The most distinctive residue at this site is a histidine on one of the helices of the target, an Hpt domain protein from Phycisphaeraceae. Domains of this family typically use a histidine to relay phosphoryl groups.

Target sequence: MSQVPEPLLSEFADDPDMRELVEMFVEELPGRVSSIEAALAEGLLEDLARLSHQLKGAAGGYGFMPITDAAREVEALAKSGAELDALRGEVDALLGLCRRAQA

Starting binder, an 87-residue minibinder: PSPREREERRKEFLRLLHQLRDKLLNEAQDAVDEYVEAQGITDPAEISALEREAFGPVVELIRRMVKEYGGNITPETLQYLRDLINQ

A model of the two together, with the target as the first chain:
């Protein structure tokens, strides 16, 4: 084990008014990650685009713009019917950010 | 209200705020997507900046609701949030 990924903190991490709402979003992320993994594994591009679109809209408002940026790329590739290797690469990047997210 | 009732109201308040926030953020994102397409904008940094601008008012609205109502949550406040979510 040569390194541990740095946590991705919300832009609102030090905002007491937003803390519990950010926690709720982060608690939902494992379910969203699982749904996106399943859509990719089954080649369900319409579902992948829909799930990525939803995450794109939600993440930035909870202070996770890197997730919005990554979800935008996945949505675009899924809608365009991009090559599976390119799509898998972008999905792996998105899910890596989601797994690093902390409230 | 009893301590149990206050806690139940707080949980429902946060749940409704989370739903309202998601709804408004999705609407803001859809508006940005439509604008970006209509204007032919392709630069990721420019799109990200537009998204931040669109999300800001939603974040501020939700923050104000936490500050204004979070200390004393009434059934009227909860119904108001449900009405906003359903419009």
């Amino acid at each position: 084990m040569s390194q541990v990924p740095e946590p991705l903190l919300s832009e609102f991490a030090d905002d007491p008014d937003m803390r519990e709402l950010v926690e709720m979003f982060v608690e939902e992320l494992p379910g969203r990650v699982s749904s996106i993994e399943a859509a990719l594994a089954e080649g369900l591009l319409e579902d992948l685009a829909r799930l990525s679109h939803q995450l794109k809209g939600a993440a930035g408002g909870y202070g996770f713009m890197p997730i919005t940026d990554a979800a935008r790329e996945v949505e675009a590739l899924a809608k365009s019917g991009a090559e599976l290797d390119a799509l898998r690469g972008e999905v792996d990047a998105l899910l890596g950010l989601c797994r690093r997210a902390q409230a | 209200p009893s301590p149990r009732e206050r806690e139940e109201r707080r949980k429902e308040f946060l749940r409704l705020l989370h739903q309202l926030r998601d709804k408004l953020l999705n609407e803001a994102q859809d508006a940005v997507d439509e604008y970006v397409e209509a204007q032919g904008i392709t630069d990721p940094a420019e799109i990200s900046a537009l998204e931040r601008e669109a999300f800001g008012p939603v974040v501020e609205l939700i923050r104000r609701m936490v500050k204004e109502y979070g200390g004393n949550i009434t059934p009227e406040t909860l119904q108001y949030l449900r009405d906003l979510i359903n419009q």

That histidine is target H53. Nearby lie a glycine-rich surface (G57, G60, G61), Y62 and an acidic stretch (E11, D15, D17, E20), and binder helices 1 and 2 cover this site. All structures and binding effects here come from computational prediction, not laboratory measurement. Each variant is compared with the working design, the best one so far.

## Variant 1: N26Y and D30Y

The N26Y/D30Y variant is predicted to lose affinity. On helix 1, N26 only grazes the target, whereas Y26 packs against target H53 and Q54. Y30, however, gives up the aspartate's hydrogen bond to H53 and finds no lasting partner. The new packing may not repay that loss, though the two effects cannot be separated.

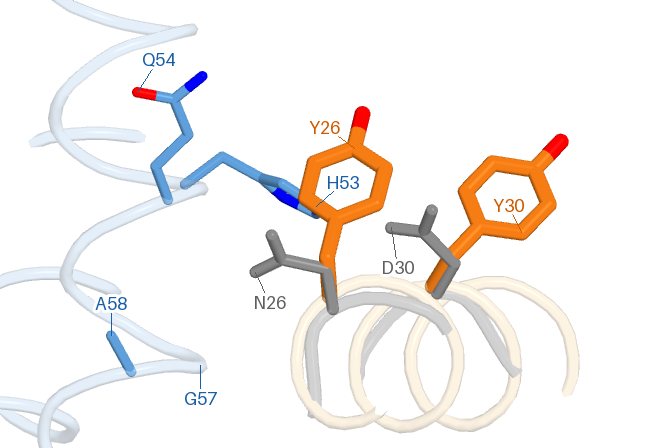
N26Y and D30Y near target H53, Q54, G57 and A58, with old side chains gray, new ones orange and target residues blue. These views use one predicted model apiece and draw its polar contacts as dashes; the description keeps to bonds found in a majority of the models.

## Variant 2: V59R

There is reason to expect that V59R makes binding much weaker. On helix 2, V59 sits against target F12 and G61. Arginine keeps only F12, and binder R63 loses target M18. A long, charged side chain probably fits poorly in this close, nonpolar spot.

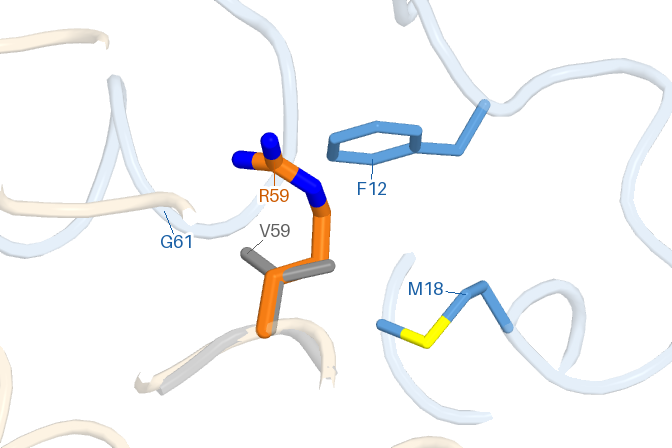
V59R with target F12, M18 and G61.

## Variant 3: L14R and R52Y

Benchmarked against the working design, L14R/R52Y comes out far lower in predicted binding. R14 keeps leucine's packing on target E20 and adds a salt bridge to it, while Y52 abandons the bridge to target E11. Binder R10 already pairs with E20, so a second arginine may add little, but either mutation could cause the drop.

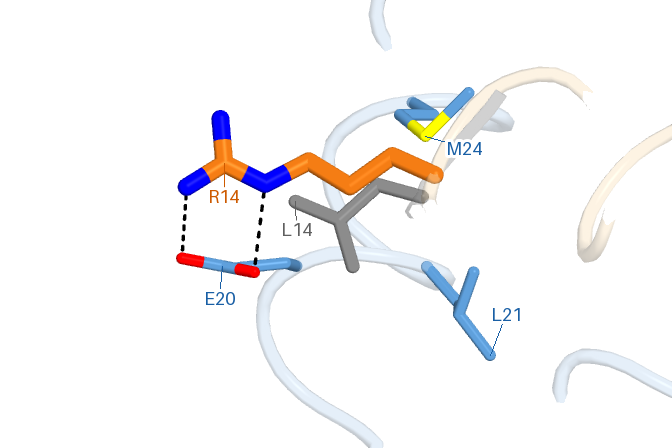
L14R with target E20, L21 and M24.

## Variant 4: R10K

For modelled binding, R10K is about neutral. Lysine makes the same helix 1 salt bridge to target E20, suggesting that either positive side chain will do. The working design keeps R10.

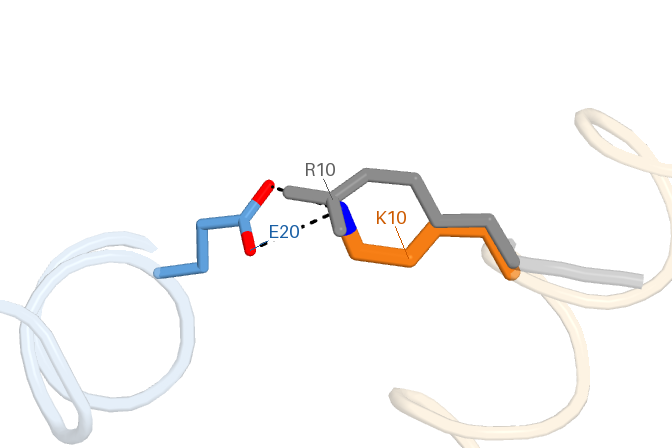
R10K with target E20.

## Variant 5: D22I and R63K

The D22I/R63K variant is predicted to bind about as tightly as the working design. I22 swaps a hydrogen bond to target Y62 for packing and removes a negative charge near target E28. K63 retains the bridge to target D15 and contact with M18, but lets go of D17. These changes may cancel or may each be minor, and neither is kept.

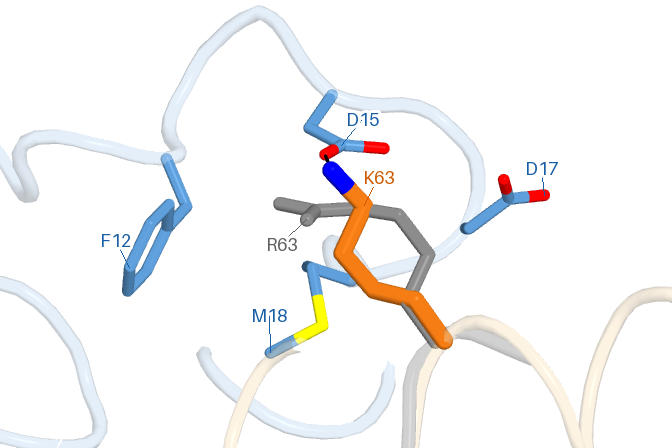
R63K with target F12, D15, D17 and M18.

## Variant 6: K67Y

A quick look at K67Y: it seems to hurt predicted binding badly. K67 on helix 2 rests against target D17, while tyrosine holds no steady contact, and neighboring binder V66 loses D17 too. This acidic loop plausibly prefers a flexible, positive partner to a neutral ring.

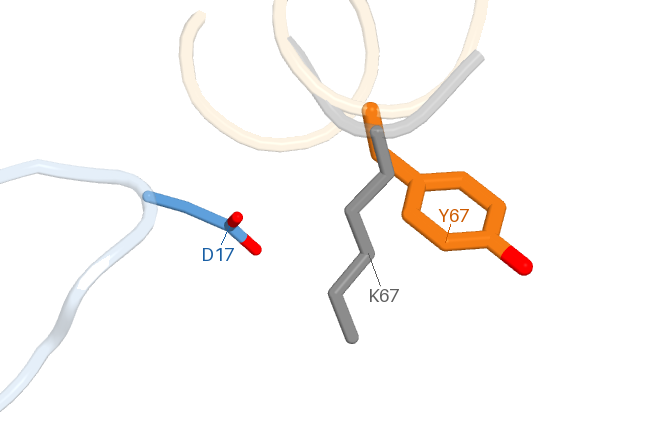
K67Y with target D17.

## Variant 7: L17F and I47A

The L17F/I47A variant is expected to lose a great deal of affinity. F17 packs on target L21 and M24, which leucine hardly reached, but A47 largely loses isoleucine's packing on target R72. Binder F55 also leaves target M65, and binder D22 leaves target Y62. The larger ring could be shifting the binder, or the smaller side chain loosening helix 2.

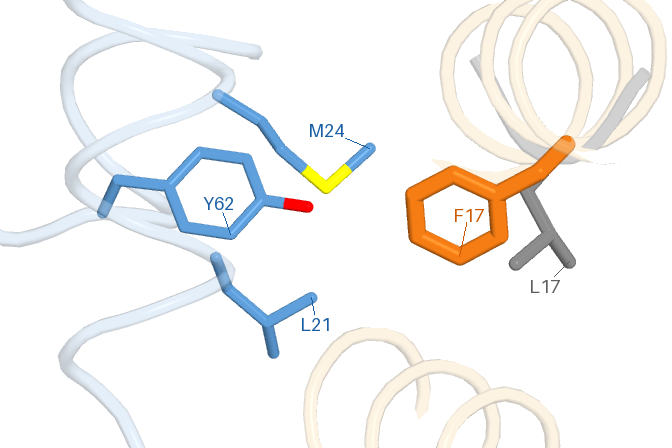
L17F with target L21, M24 and Y62, the old binder laid onto the new pose.

## Variant 8: S48T and R52S

The prediction is that S48T with R52S makes binding weaker. T48 preserves serine's hydrogen bond to target D69 and adds one to R72, but S52 is too short to reach target E11. Both replacements of binder R52 lose that bridge and fare worse, which hints at its value, although each comes with another mutation.

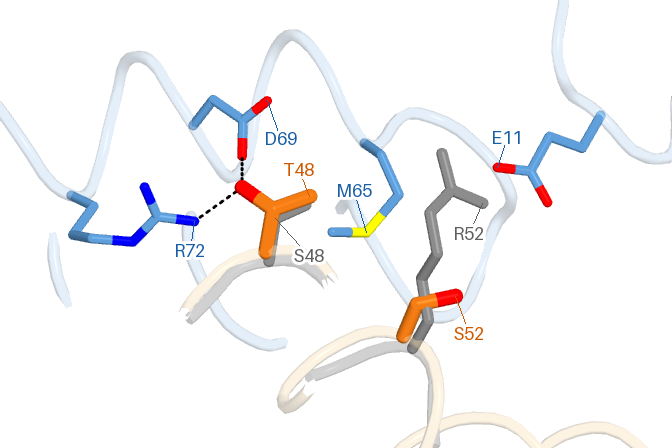
S48T and R52S with target E11, M65, D69 and R72.

## Variant 9: R10N and N26R

Next to the working design, R10N/N26R falls far behind in computed binding. N10 cannot keep the salt bridge to target E20, and R26 merely brushes target H53. Further along helix 1, L14 loses target E20 and H18 loses target Y62. Given that lysine is tolerated at position 10, the missing charge is a reasonable suspect, though R26 may contribute.

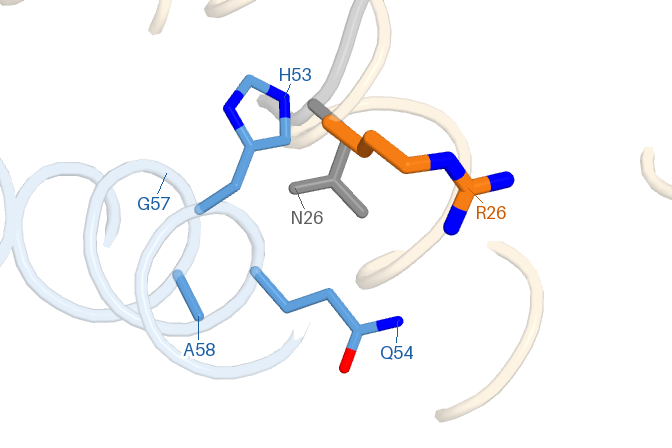
N26R with target H53, Q54, G57 and A58.

## Variant 10: Q29R and K67R

For predicted binding, Q29R with K67R is beneficial. R29 keeps glutamine's packing on target K56 and G57, and also lies against H53, hydrogen bonding to its side chain and backbone. R67 turns simple contact with target D17 into a salt bridge. Arginine's reach and multiple hydrogen bond donors seem to suit both spots, though the credit cannot be divided. This becomes the working design.

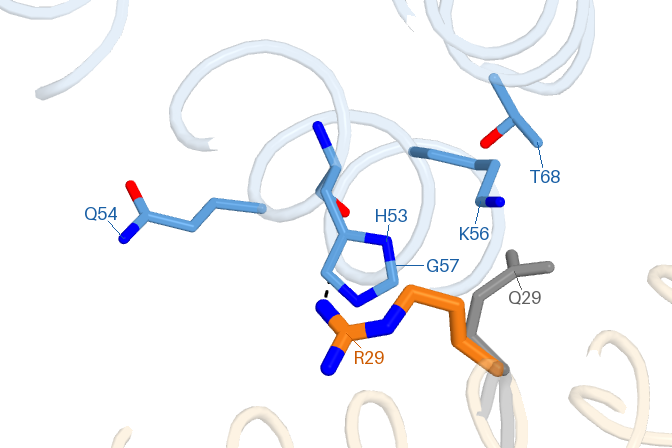
Q29R with target H53, Q54, K56, G57 and T68.

## Variant 11: L25H

The modelled L25H complex is much less tightly bound than that of the working design. On helix 1, L25 covers target A58 and G61. Histidine keeps only G61, and binder F55 loses target G57. This nearly bare stretch of helix probably favors a nonpolar side chain over a polar ring.

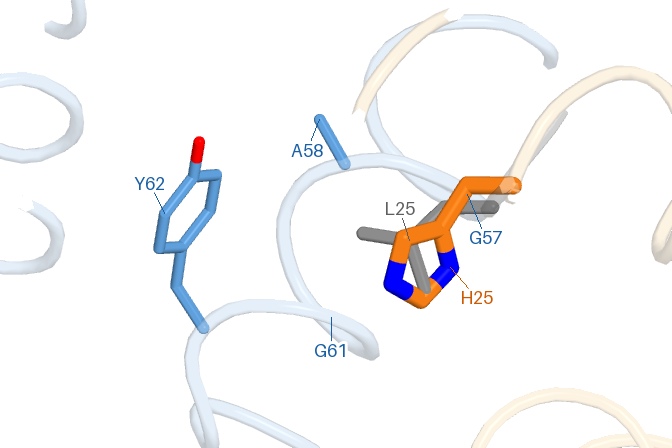
L25H with target G57, A58, G61 and Y62.

## Variant 12: H18N

At a glance, H18N looks binding-neutral in the prediction. On helix 1, H18 packs on target M24, E28 and Y62 and hydrogen bonds to the last two. Asparagine retains just the M24 packing and the Y62 hydrogen bond, so histidine's other contacts apparently add little. The mutation is not kept.

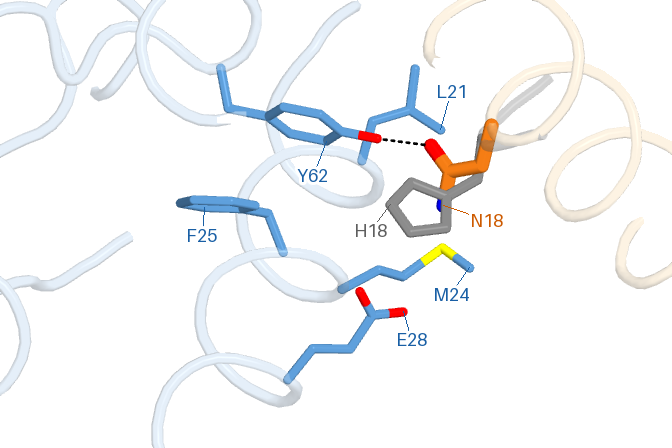
H18N with target L21, M24, F25, E28 and Y62.

## Variant 13: L14F and R63E

The L14F/R63E variant is predicted to lose affinity sharply. The model cannot place it reliably, so its contacts are unknown. L14 had packed on target E20, and R63 had bridged to target D15 beside D17. Glutamate would probably be repelled by those aspartates, but the bulk of F14 could also be responsible.

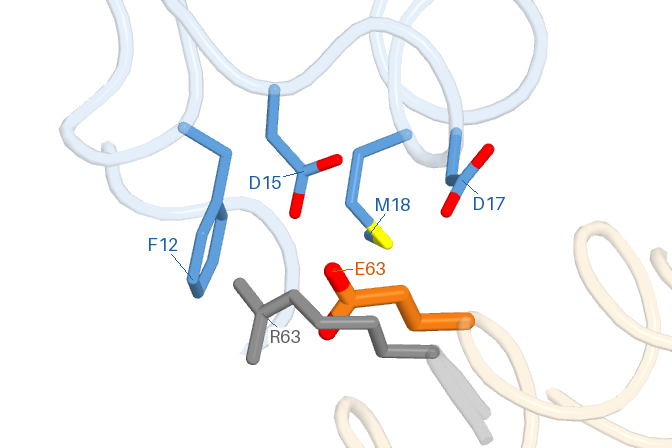
R63E with target F12, D15, D17 and M18.

## Variant 14: H18Y and I73V

We can expect H18Y with I73V to make binding stronger. Y18 gives up the hydrogen bond to target Y62, but keeps the one to E28 and extends the packing to target L21 and F25. The larger ring seems to fill nonpolar space that neither histidine nor asparagine reaches. Binder loop position 73 has no steady target contact before or after, so Y18 is the likelier cause, although it is not tested alone. Both mutations join the working design.

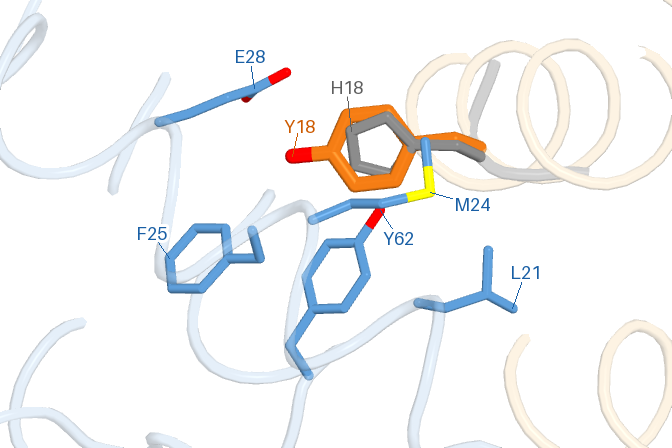
H18Y with target L21, M24, F25, E28 and Y62.

## Variant 15: I47A and F55A

Set against the working design, I47A/F55A places far lower for predicted binding. No trustworthy bound arrangement emerges. On helix 2, I47 had packed on target R72, and F55 had spread over target G57, G60 and M65. Two alanines presumably leave too little packing, but I47A appears in another heavy loss, so F55A cannot take the blame alone.

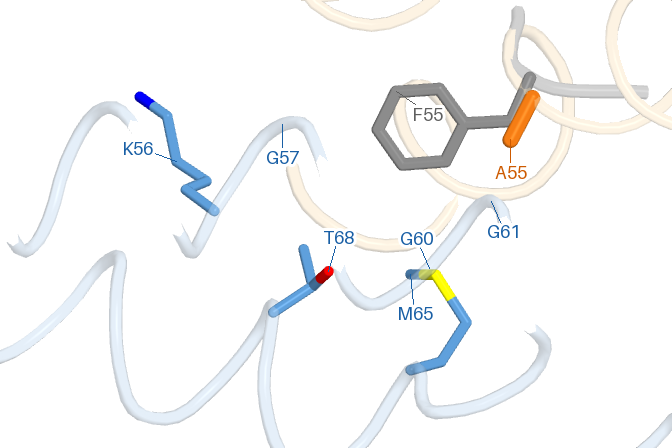
F55A with target K56, G57, G60, G61, M65 and T68, the variant laid onto the earlier design's pose.

## Variant 16: R21M

In the model, R21M is beneficial for binding. On helix 1, R21 packs on target Y62, while methionine contacts M18 and G61 as well. A flexible, uncharged side chain likely suits this nonpolar patch, even though binder D22 loses its hydrogen bond to Y62. The mutation is carried forward.

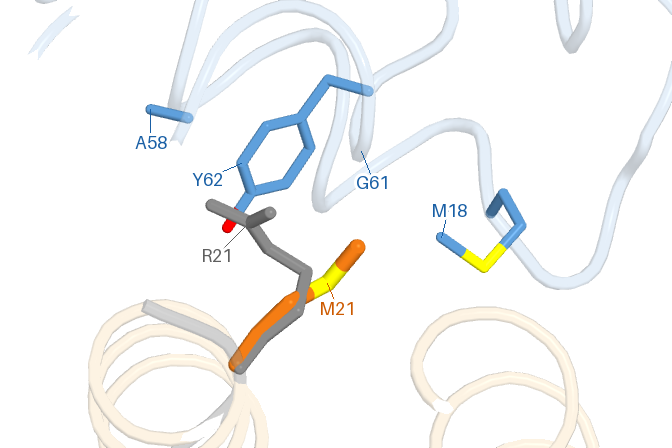
R21M with target M18, A58, G61 and Y62.

## What the target wants

The best design combines H18Y, R21M, Q29R, K67R and I73V. It is predicted to bind far better than the starting binder, with a confidently modelled interface.

Final sequence: PSPREREERRKEFLRLLYQLMDKLLNEARDAVDEYVEAQGITDPAEISALEREAFGPVVELIRRMVREYGGNVTPETLQYLRDLINQ

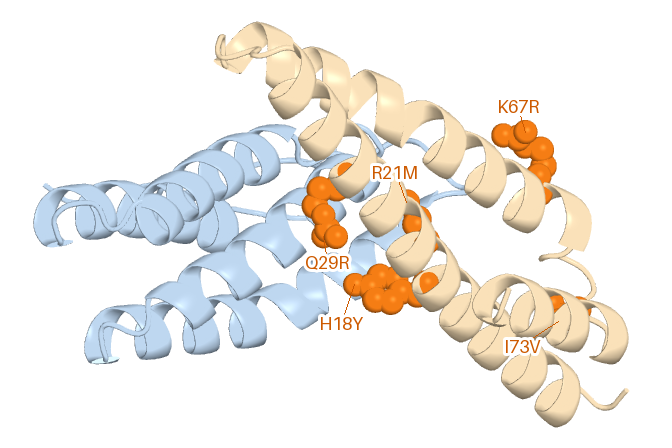
The whole final complex, with the target pale blue, the binder pale orange and side chains that differ from the start as orange spheres.

The predictions favor a largely nonpolar center. Binder Y18 supplies an aromatic ring against target L21, M24, F25 and Y62, with a hydrogen bond to E28. Binder M21, L25, F55 and V59 cover the target's glycine-rich surface and nearby hydrophobic residues, while I47 packs on target R72.

Around that center, they favor positive side chains at binder positions 10, 52, 63 and 67, facing target E20, E11, D15 and D17 respectively. Lysine appears adequate at 10 and 63, and the best design has arginine at all four. Target H53 is met by hydrogen bonds from binder R29 and D30.

The clearest changes to avoid, each tested alone, are histidine at binder position 25, arginine at 59 and tyrosine at 67. Paired mutations also argue, less conclusively, against shrinking I47 or F55, removing the charge at 10 or 52, or placing an acid at 63. In these predictions, a new contact often fails to make up for disturbing an existing one.